# A minibinder at the sheet edge of a universal stress protein

An arginine on a helix, holding a positive charge near a nonpolar patch and the edge of a beta sheet, is the landmark of this site. The target is a universal stress protein from the Rhizobium/Agrobacterium group, and the binder has 65 residues. All structures and effects here come from computation, not experiment.

Target sequence: MYRTIICGIGMGPRQTASRLLRRAVALMDEGGSIVVMHVIENIPRRHLTELPEEFETTAIVDAERKLASLCKELGIPAMIEVRIGVAASLLVSVAREKSADLILVSSHVTDITDYVFSSIVDKVVRHAGCSVLIDRRPDHPWEGSASPAEDAAVF

Starting binder: MEELINEEDRKLYEALKKILEEKEKGKKKDRVVYELFDENDKEVVSFIVPGPKGGIKKKKIRLKR

Predicted complex (target, then binder):
Amino acid sequence: MYRTIICGIGMGPRQTASRLLRRAVALMDEGGSIVVMHVIENIPRRHLTELPEEFETTAIVDAERKLASLCKELGIPAMIEVRIGVAASLLVSVAREKSADLILVSSHVTDITDYVFSSIVDKVVRHAGCSVLIDRRPDHPWEGSASPAEDAAVF
Amino acid sequence: MEELINEEDRKLYEALKKILEEKEKGKKKDRVVYELFDENDKEVVSFIVPGPKGGIKKKKIRLKR
Repeated sequence: MYRTIICGIGMGPRQTASRLLRRAVALMDEGGSIVVMHVIENIPRRHLTELPEEFETTAIVDAERKLASLCKELGIPAMIEVRIGVAASLLVSVAREKSADLILVSSHVTDITDYVFSSIVDKVVRHAGCSVLIDRRPDHPWEGSASPAEDAAVF
Repeated sequence: MEELINEEDRKLYEALKKILEEKEKGKKKDRVVYELFDENDKEVVSFIVPGPKGGIKKKKIRLKR
């Protein structure tokens, strides 16, 4: 169905990332590509004056290793893109850069109420030039998913 | 690999395929938000098809067996 899928994945619950990646595989054309994208949001200005330049490089490498390990454990071949910046802008711009035809993200809501999207997801929906699929399934905490209080989902 | 695709994802694939086929037939490509639900009326996904207009239309679809 889709040739190039951007999976916006945060460093939150492994179960959410696994579900997003399995859905990407299910929706992908034969010979299609999956890009796993994580955005490290801007560091608060107070911390920027105390952090060496090497901190950003280490954070990227660490995130890349974790995502690569996840993809390997799931048996899902994917390209990994870790960026530092504003999540919504980068998701949209990377989707354009890669000529993606689907952006896949999750939106954590605790209830099925009228709470539609996080601010990041809302901006992606409003500005994306391609289709967007938002996983709405709740994550039940088995171990360390703090689904309601932890906005770990850059995605 | 085939083990990674469950019944819900299969139903989702078929629903999205129908949505895209119907939109391809349409002359106007307004932005539409599709809210897809399971048999228990629990939301599975929201699917947004891009459009040139700024308006957002919402449609609800129940995934069927």

That arginine is target Arg23, which forms salt bridges with Glu8 and Asp9 on the binder's first helix. Further along, binder Leu16 rests on target Met1, Leu27 and Leu133. The binder's second strand pairs with the target's sheet through backbone hydrogen bonds to Val132, Ile134 and Arg136. Each round makes substitutions in the baseline, the best design so far.

## 1. Position 12

Changing binder leucine 12 to phenylalanine weakens the modelled interaction. Leu12, on the first helix, lies against target Arg23. The ring keeps that contact and reaches target Leu133, but the salt bridge from binder Asp38 to target Arg137 disappears. The extra bulk may disturb neighbouring contacts.

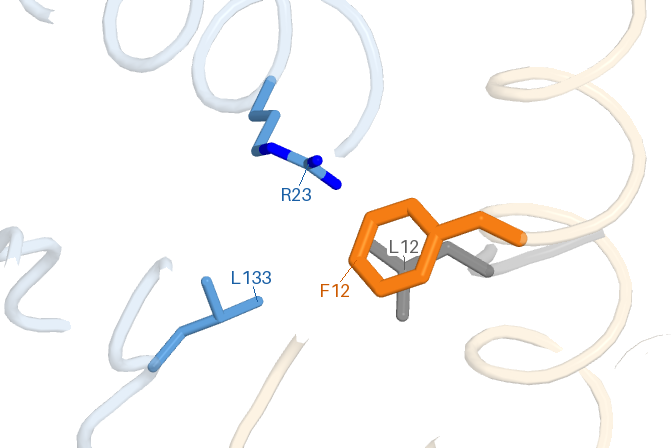
Leucine 12 to phenylalanine near target Arg23 and Leu133, with the old side chain gray, the new one orange and target residues blue. Each close-up shows one of several predicted models, with close polar atoms joined by dashes; the text goes by what most predictions agree on, which may be fewer bonds.

## 2. Positions 16 and 43

With leucine 16 to aspartate and glutamate 43 to leucine, the binder scores far below the baseline. Asp16 pairs with target Arg23 and still touches Leu27, but leaves Met1 and Leu133. In a binder loop, Leu43 contacts target Arg136 without the former salt bridge, and the pose shifts. A charge on a nonpolar patch and a lost ion pair could both contribute.

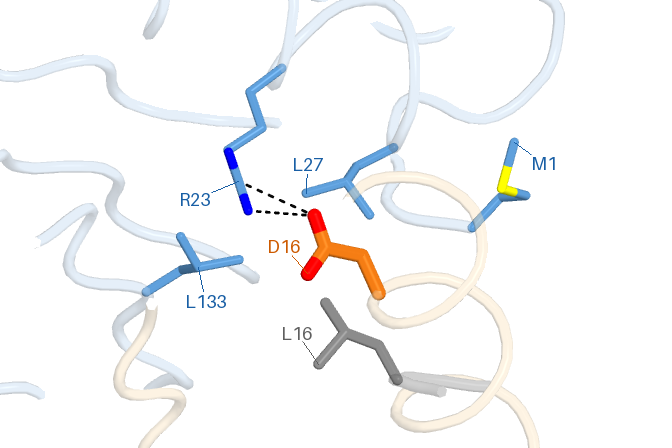
Leucine 16 to aspartate, with target Met1, Arg23, Leu27 and Leu133.

## 3. Position 42

Lysine 42 to glutamate makes the binder much less likely to bind, by the model. This loop lysine only grazes target Arg137, so an acid might seem a better partner, yet Glu42 finds no lasting contact. The binder shifts, and its Leu16 loses target Leu133. The local contacts do not explain so large an effect.

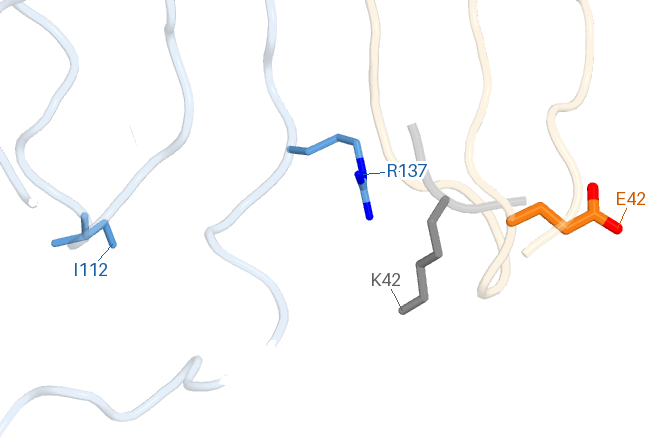
Lysine 42 to glutamate, with target Ile112 and Arg137.

## 4. Positions 42 and 47

Lysine 42 to glutamate, now with phenylalanine 47 to isoleucine, leaves the modelled interaction much weaker. Phe47, on the binder's second strand, lies against target Ser131 and Leu133. In the shifted pose neither new residue holds a contact, and binder Val44 loses its backbone bond to target Arg136. Since Glu42 is costly alone, isoleucine's share is unclear.

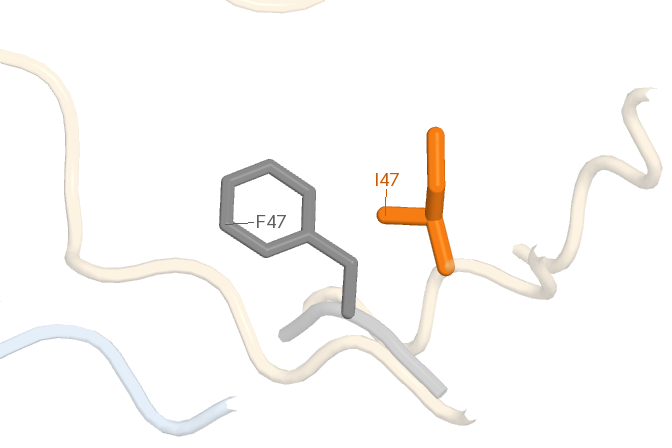
Phenylalanine 47 to isoleucine, with the old binder laid onto the new pose and no target residue close enough to draw.

## 5. Positions 44 and 48

A binder carrying valine 44 to aspartate and isoleucine 48 to leucine scores far below the baseline. The original residues make backbone bonds to target Arg136 and Val132 respectively, and Ile48 also covers Val125, Val132 and Ile134. The variant cannot be placed reliably. Both substitutions remove beta-branched side chains, which favor strands, so the pairing may suffer.

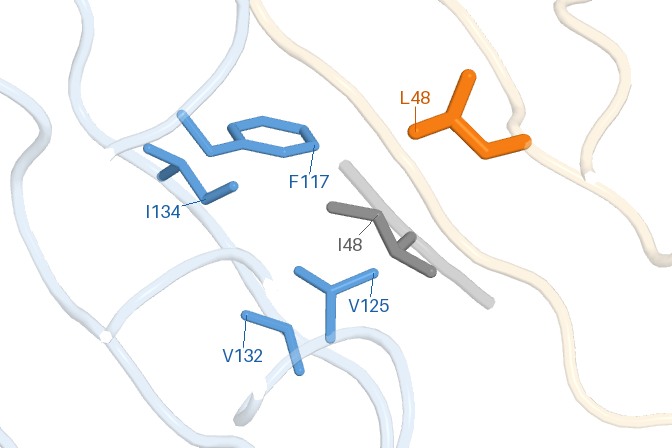
Isoleucine 48 to leucine, laid onto the earlier pose, with target Phe117, Val125, Val132 and Ile134.

## 6. Positions 13 and 38

Tyrosine 13 to valine, together with aspartate 38 to glutamine, makes binding less likely, by the model. On the binder's helix, Val13 keeps target Met1 but exchanges Leu27 for Ala26. The neutral loop residue Gln38 gives up the salt bridge to target Arg137, and the pose moves. Either change could be responsible.

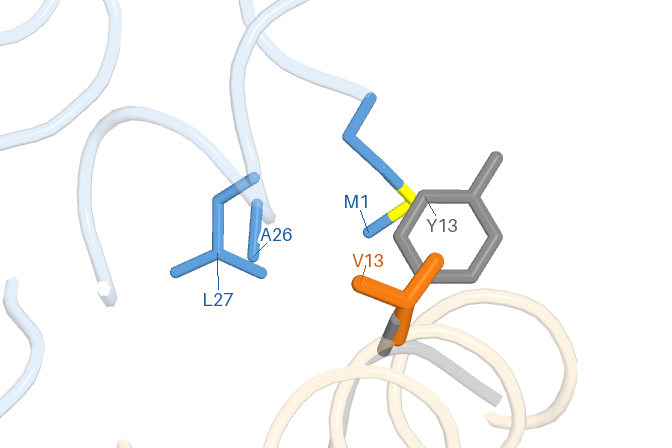
Tyrosine 13 to valine, with target Met1, Ala26 and Leu27.

## 7. Positions 1 and 12

The modelled interaction weakens with binder methionine 1 to isoleucine and leucine 12 to glutamine. The previously free first residue now brushes target Val25 and Ala26, while Gln12 replaces packing against target Arg23 with a hydrogen bond. As in round 1, binder Asp38 loses target Arg137. Leucine may simply fit best of the three, though the second substitution clouds the comparison.

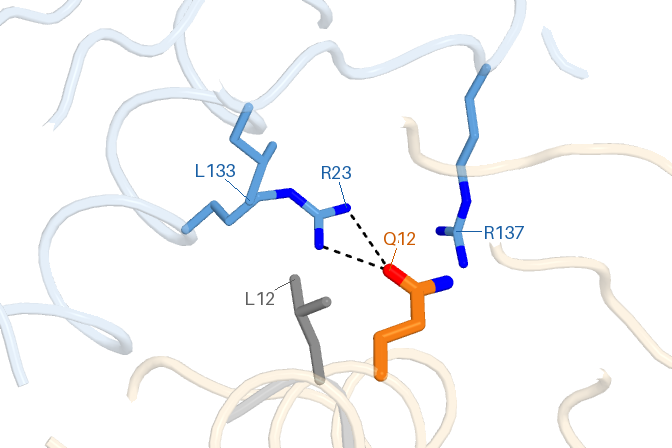
Leucine 12 to glutamine, with target Arg23, Leu133 and Arg137.

## 8. Position 58

Lysine 58 to arginine scores below the baseline. Neither side chain, on the binder's third strand, keeps contact with the target. The pose nevertheless shifts, separating binder Leu16 from target Leu133. Any effect appears indirect.

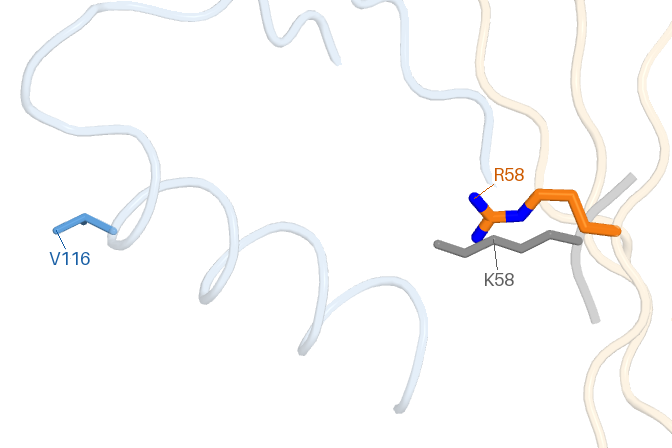
Lysine 58 to arginine, with target Val116.

## 9. Position 5

With isoleucine 5 to threonine, the binder is about as likely to bind as before, by the model. Neither residue in this loop engages the target consistently, which probably explains the tolerance. The starting design remains the baseline.

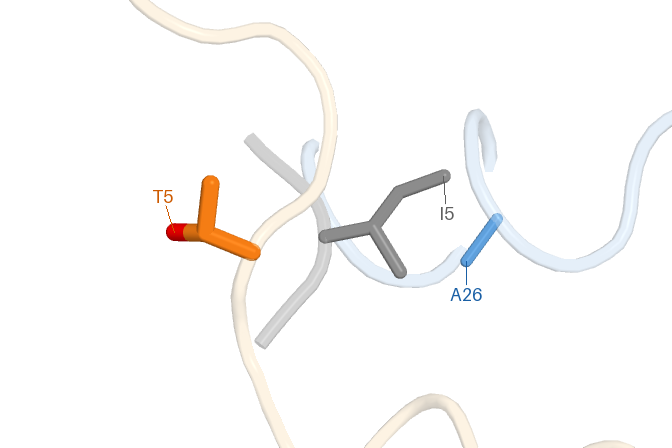
Isoleucine 5 to threonine, with target Ala26.

## 10. Positions 1 and 47

Binder methionine 1 to leucine and phenylalanine 47 to leucine together strengthen the modelled interaction. Position 1 still makes no regular contact, while Leu47 keeps target Leu133 and releases Ser131. Binder Tyr13 leaves target Met1 for Ala26 and Arg23, hydrogen bonding to the latter. A smaller residue at 47 may let the helix settle differently, but neither substitution is tested alone. Both enter the baseline.

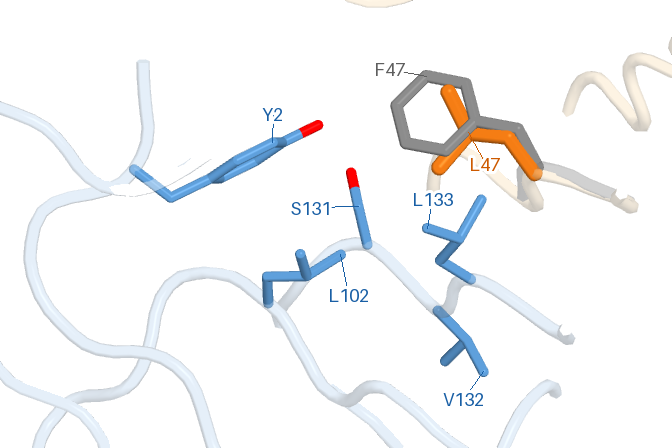
Phenylalanine 47 to leucine, with target Tyr2, Leu102, Ser131, Val132 and Leu133.

## 11. Position 50

Proline 50 to serine scores below the new baseline. The proline, in the loop after the binder's second strand, rests on target Cys130 and Ser131. Serine keeps Cys130 and forms a backbone hydrogen bond to Ser131, while binder Glu8 loses target Arg137. The ring's packing and rigidity may be worth more than the added bond.

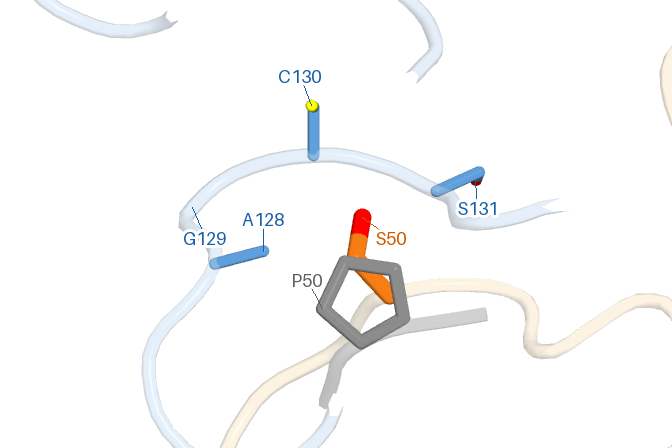
Proline 50 to serine, with target Ala128, Gly129, Cys130 and Ser131.

## 12. Positions 5 and 16

The modelled interaction gets much weaker with isoleucine 5 to leucine and leucine 16 to arginine. Binder Leu5 only skims target Arg19, Arg23 and Arg137. Arg16 abandons target Leu27 and Leu133 for Tyr2 and a hydrogen bond to Ser131. Taken with round 2, this suggests that neither charge suits position 16, although both trials include another substitution.

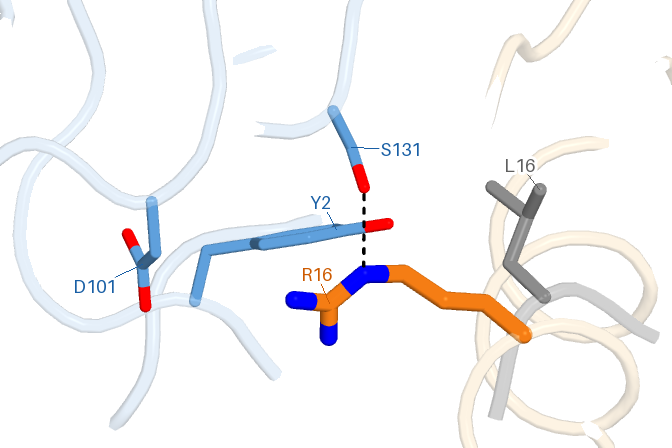
Leucine 16 to arginine, with the old binder laid onto the new pose, beside target Tyr2, Asp101 and Ser131.

## 13. Positions 43 and 44

Glutamate 43 to arginine and valine 44 to tyrosine leave the binder less likely to bind, by the model. In a different pose, Arg43 trades the salt bridge with target Arg136 for one with Asp135 and approaches target Arg19 and Arg23, which should repel it. Tyr44 loses valine's backbone bond to target Arg136 and its contact with Arg137.

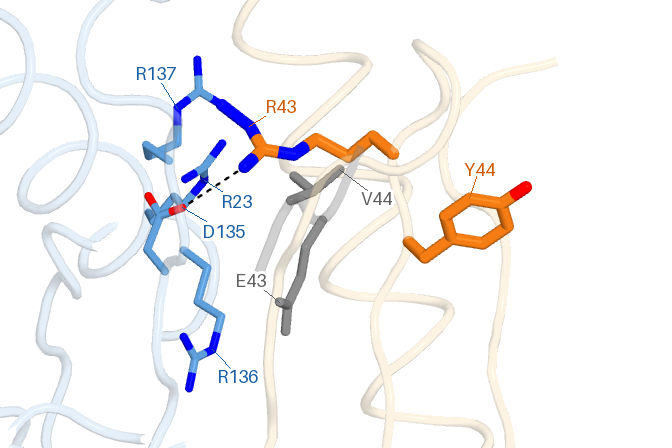
Glutamate 43 to arginine and valine 44 to tyrosine, with the old binder laid onto the new pose, beside target Arg23, Asp135, Arg136 and Arg137.

## 14. Positions 16 and 46

Leucine 16 to tryptophan with serine 46 to tryptophan scores far below the baseline. Binder Leu16 sits on target Leu27 and Leu133, while Ser46 pairs with the backbone of target Ile134 and hydrogen bonds to Arg136. No dependable pose emerges for the variant, perhaps because one or both indole rings lack room.

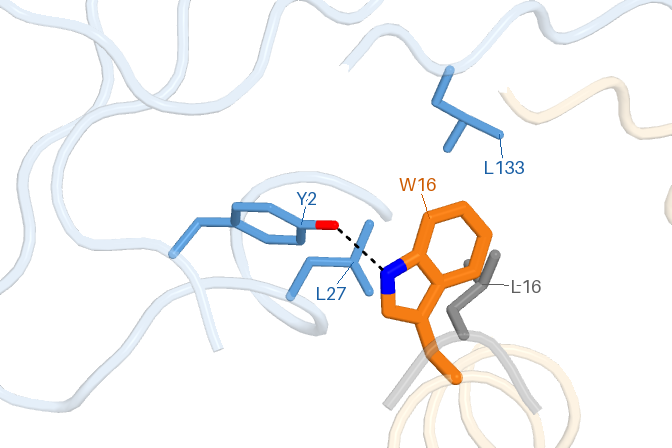
Leucine 16 to tryptophan, with target Tyr2, Leu27 and Leu133.

## 15. Position 13

Tyrosine 13 to histidine makes the binder more likely to bind, by the model. Tyrosine contacts target Arg23, Ala26 and Leu27, whereas histidine rests on target Met1 and hydrogen bonds to the backbone of Ala26. Target Arg23 gains a salt bridge with binder Glu8 and packing from Asp9 and Leu12. The compact polar ring may free the arginine for these partners. His13 joins the baseline.

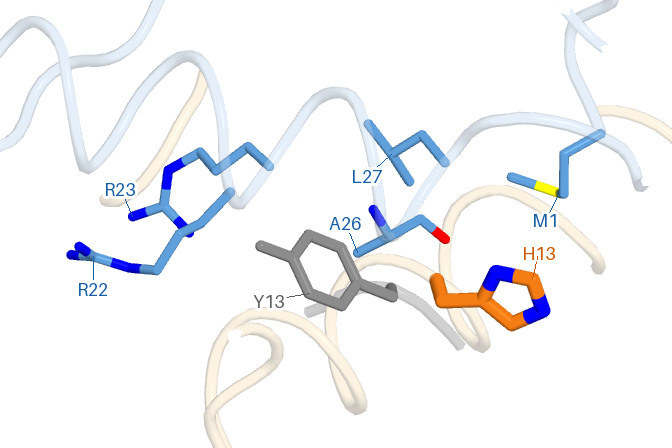
Tyrosine 13 to histidine, with target Met1, Arg22, Arg23, Ala26 and Leu27.

## 16. Position 50

Proline 50 to glutamate weakens the modelled interaction. Binder Glu50 makes a backbone hydrogen bond to target Ser131 but loses proline's packing on Cys130 and Ser131. Binder Glu8 also loses its salt bridge to target Arg23. As with serine, the new bond apparently fails to compensate for the ring.

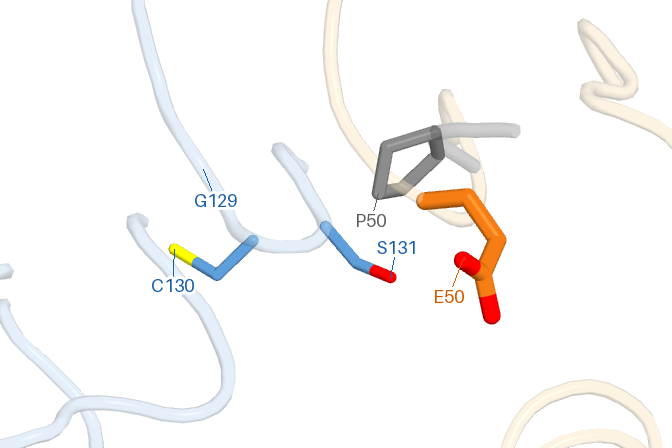
Proline 50 to glutamate, with target Gly129, Cys130 and Ser131.

## What the predictions favor

The best design, from round 15, carries methionine 1 to leucine, tyrosine 13 to histidine and phenylalanine 47 to leucine. It scores far above the start, and its interface is predicted with confidence.

Final binder: LEELINEEDRKLHEALKKILEEKEKGKKKDRVVYELFDENDKEVVSLIVPGPKGGIKKKKIRLKR

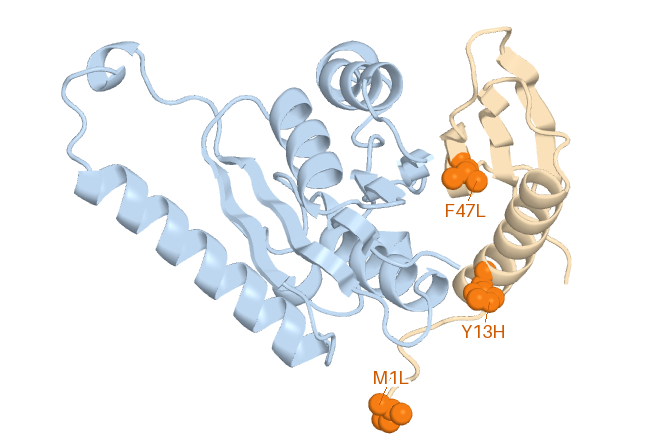
The final complex, with the target pale blue, the binder pale orange and the side chains that differ from the start as orange spheres.

The predictions favor a binder strand paired with target Val132, Ile134 and Arg136. Along it, the best design has beta-branched Val44 and Ile48, a small polar Ser46, and Val45 and Leu47 against target Leu133. Binder Pro50 follows, and is preferred to serine or glutamate beside target Cys130 and Ser131.

On the binder's helix, the model favors a medium-sized nonpolar leucine at 16 over target Met1, Leu27 and Leu133, leucine at 12 against Arg23, and histidine at 13 bonded to the backbone of Ala26. Acids at binder positions 8, 9, 38 and 43 meet target Arg23, Arg136 and Arg137.

The predictions argue against charge or great bulk at 16, bulk at 46 and loss of those acids, although this evidence comes from paired substitutions. They also disfavor glutamate at binder position 42 and arginine at 58, a reminder that residues with little direct contact can still move the modelled pose.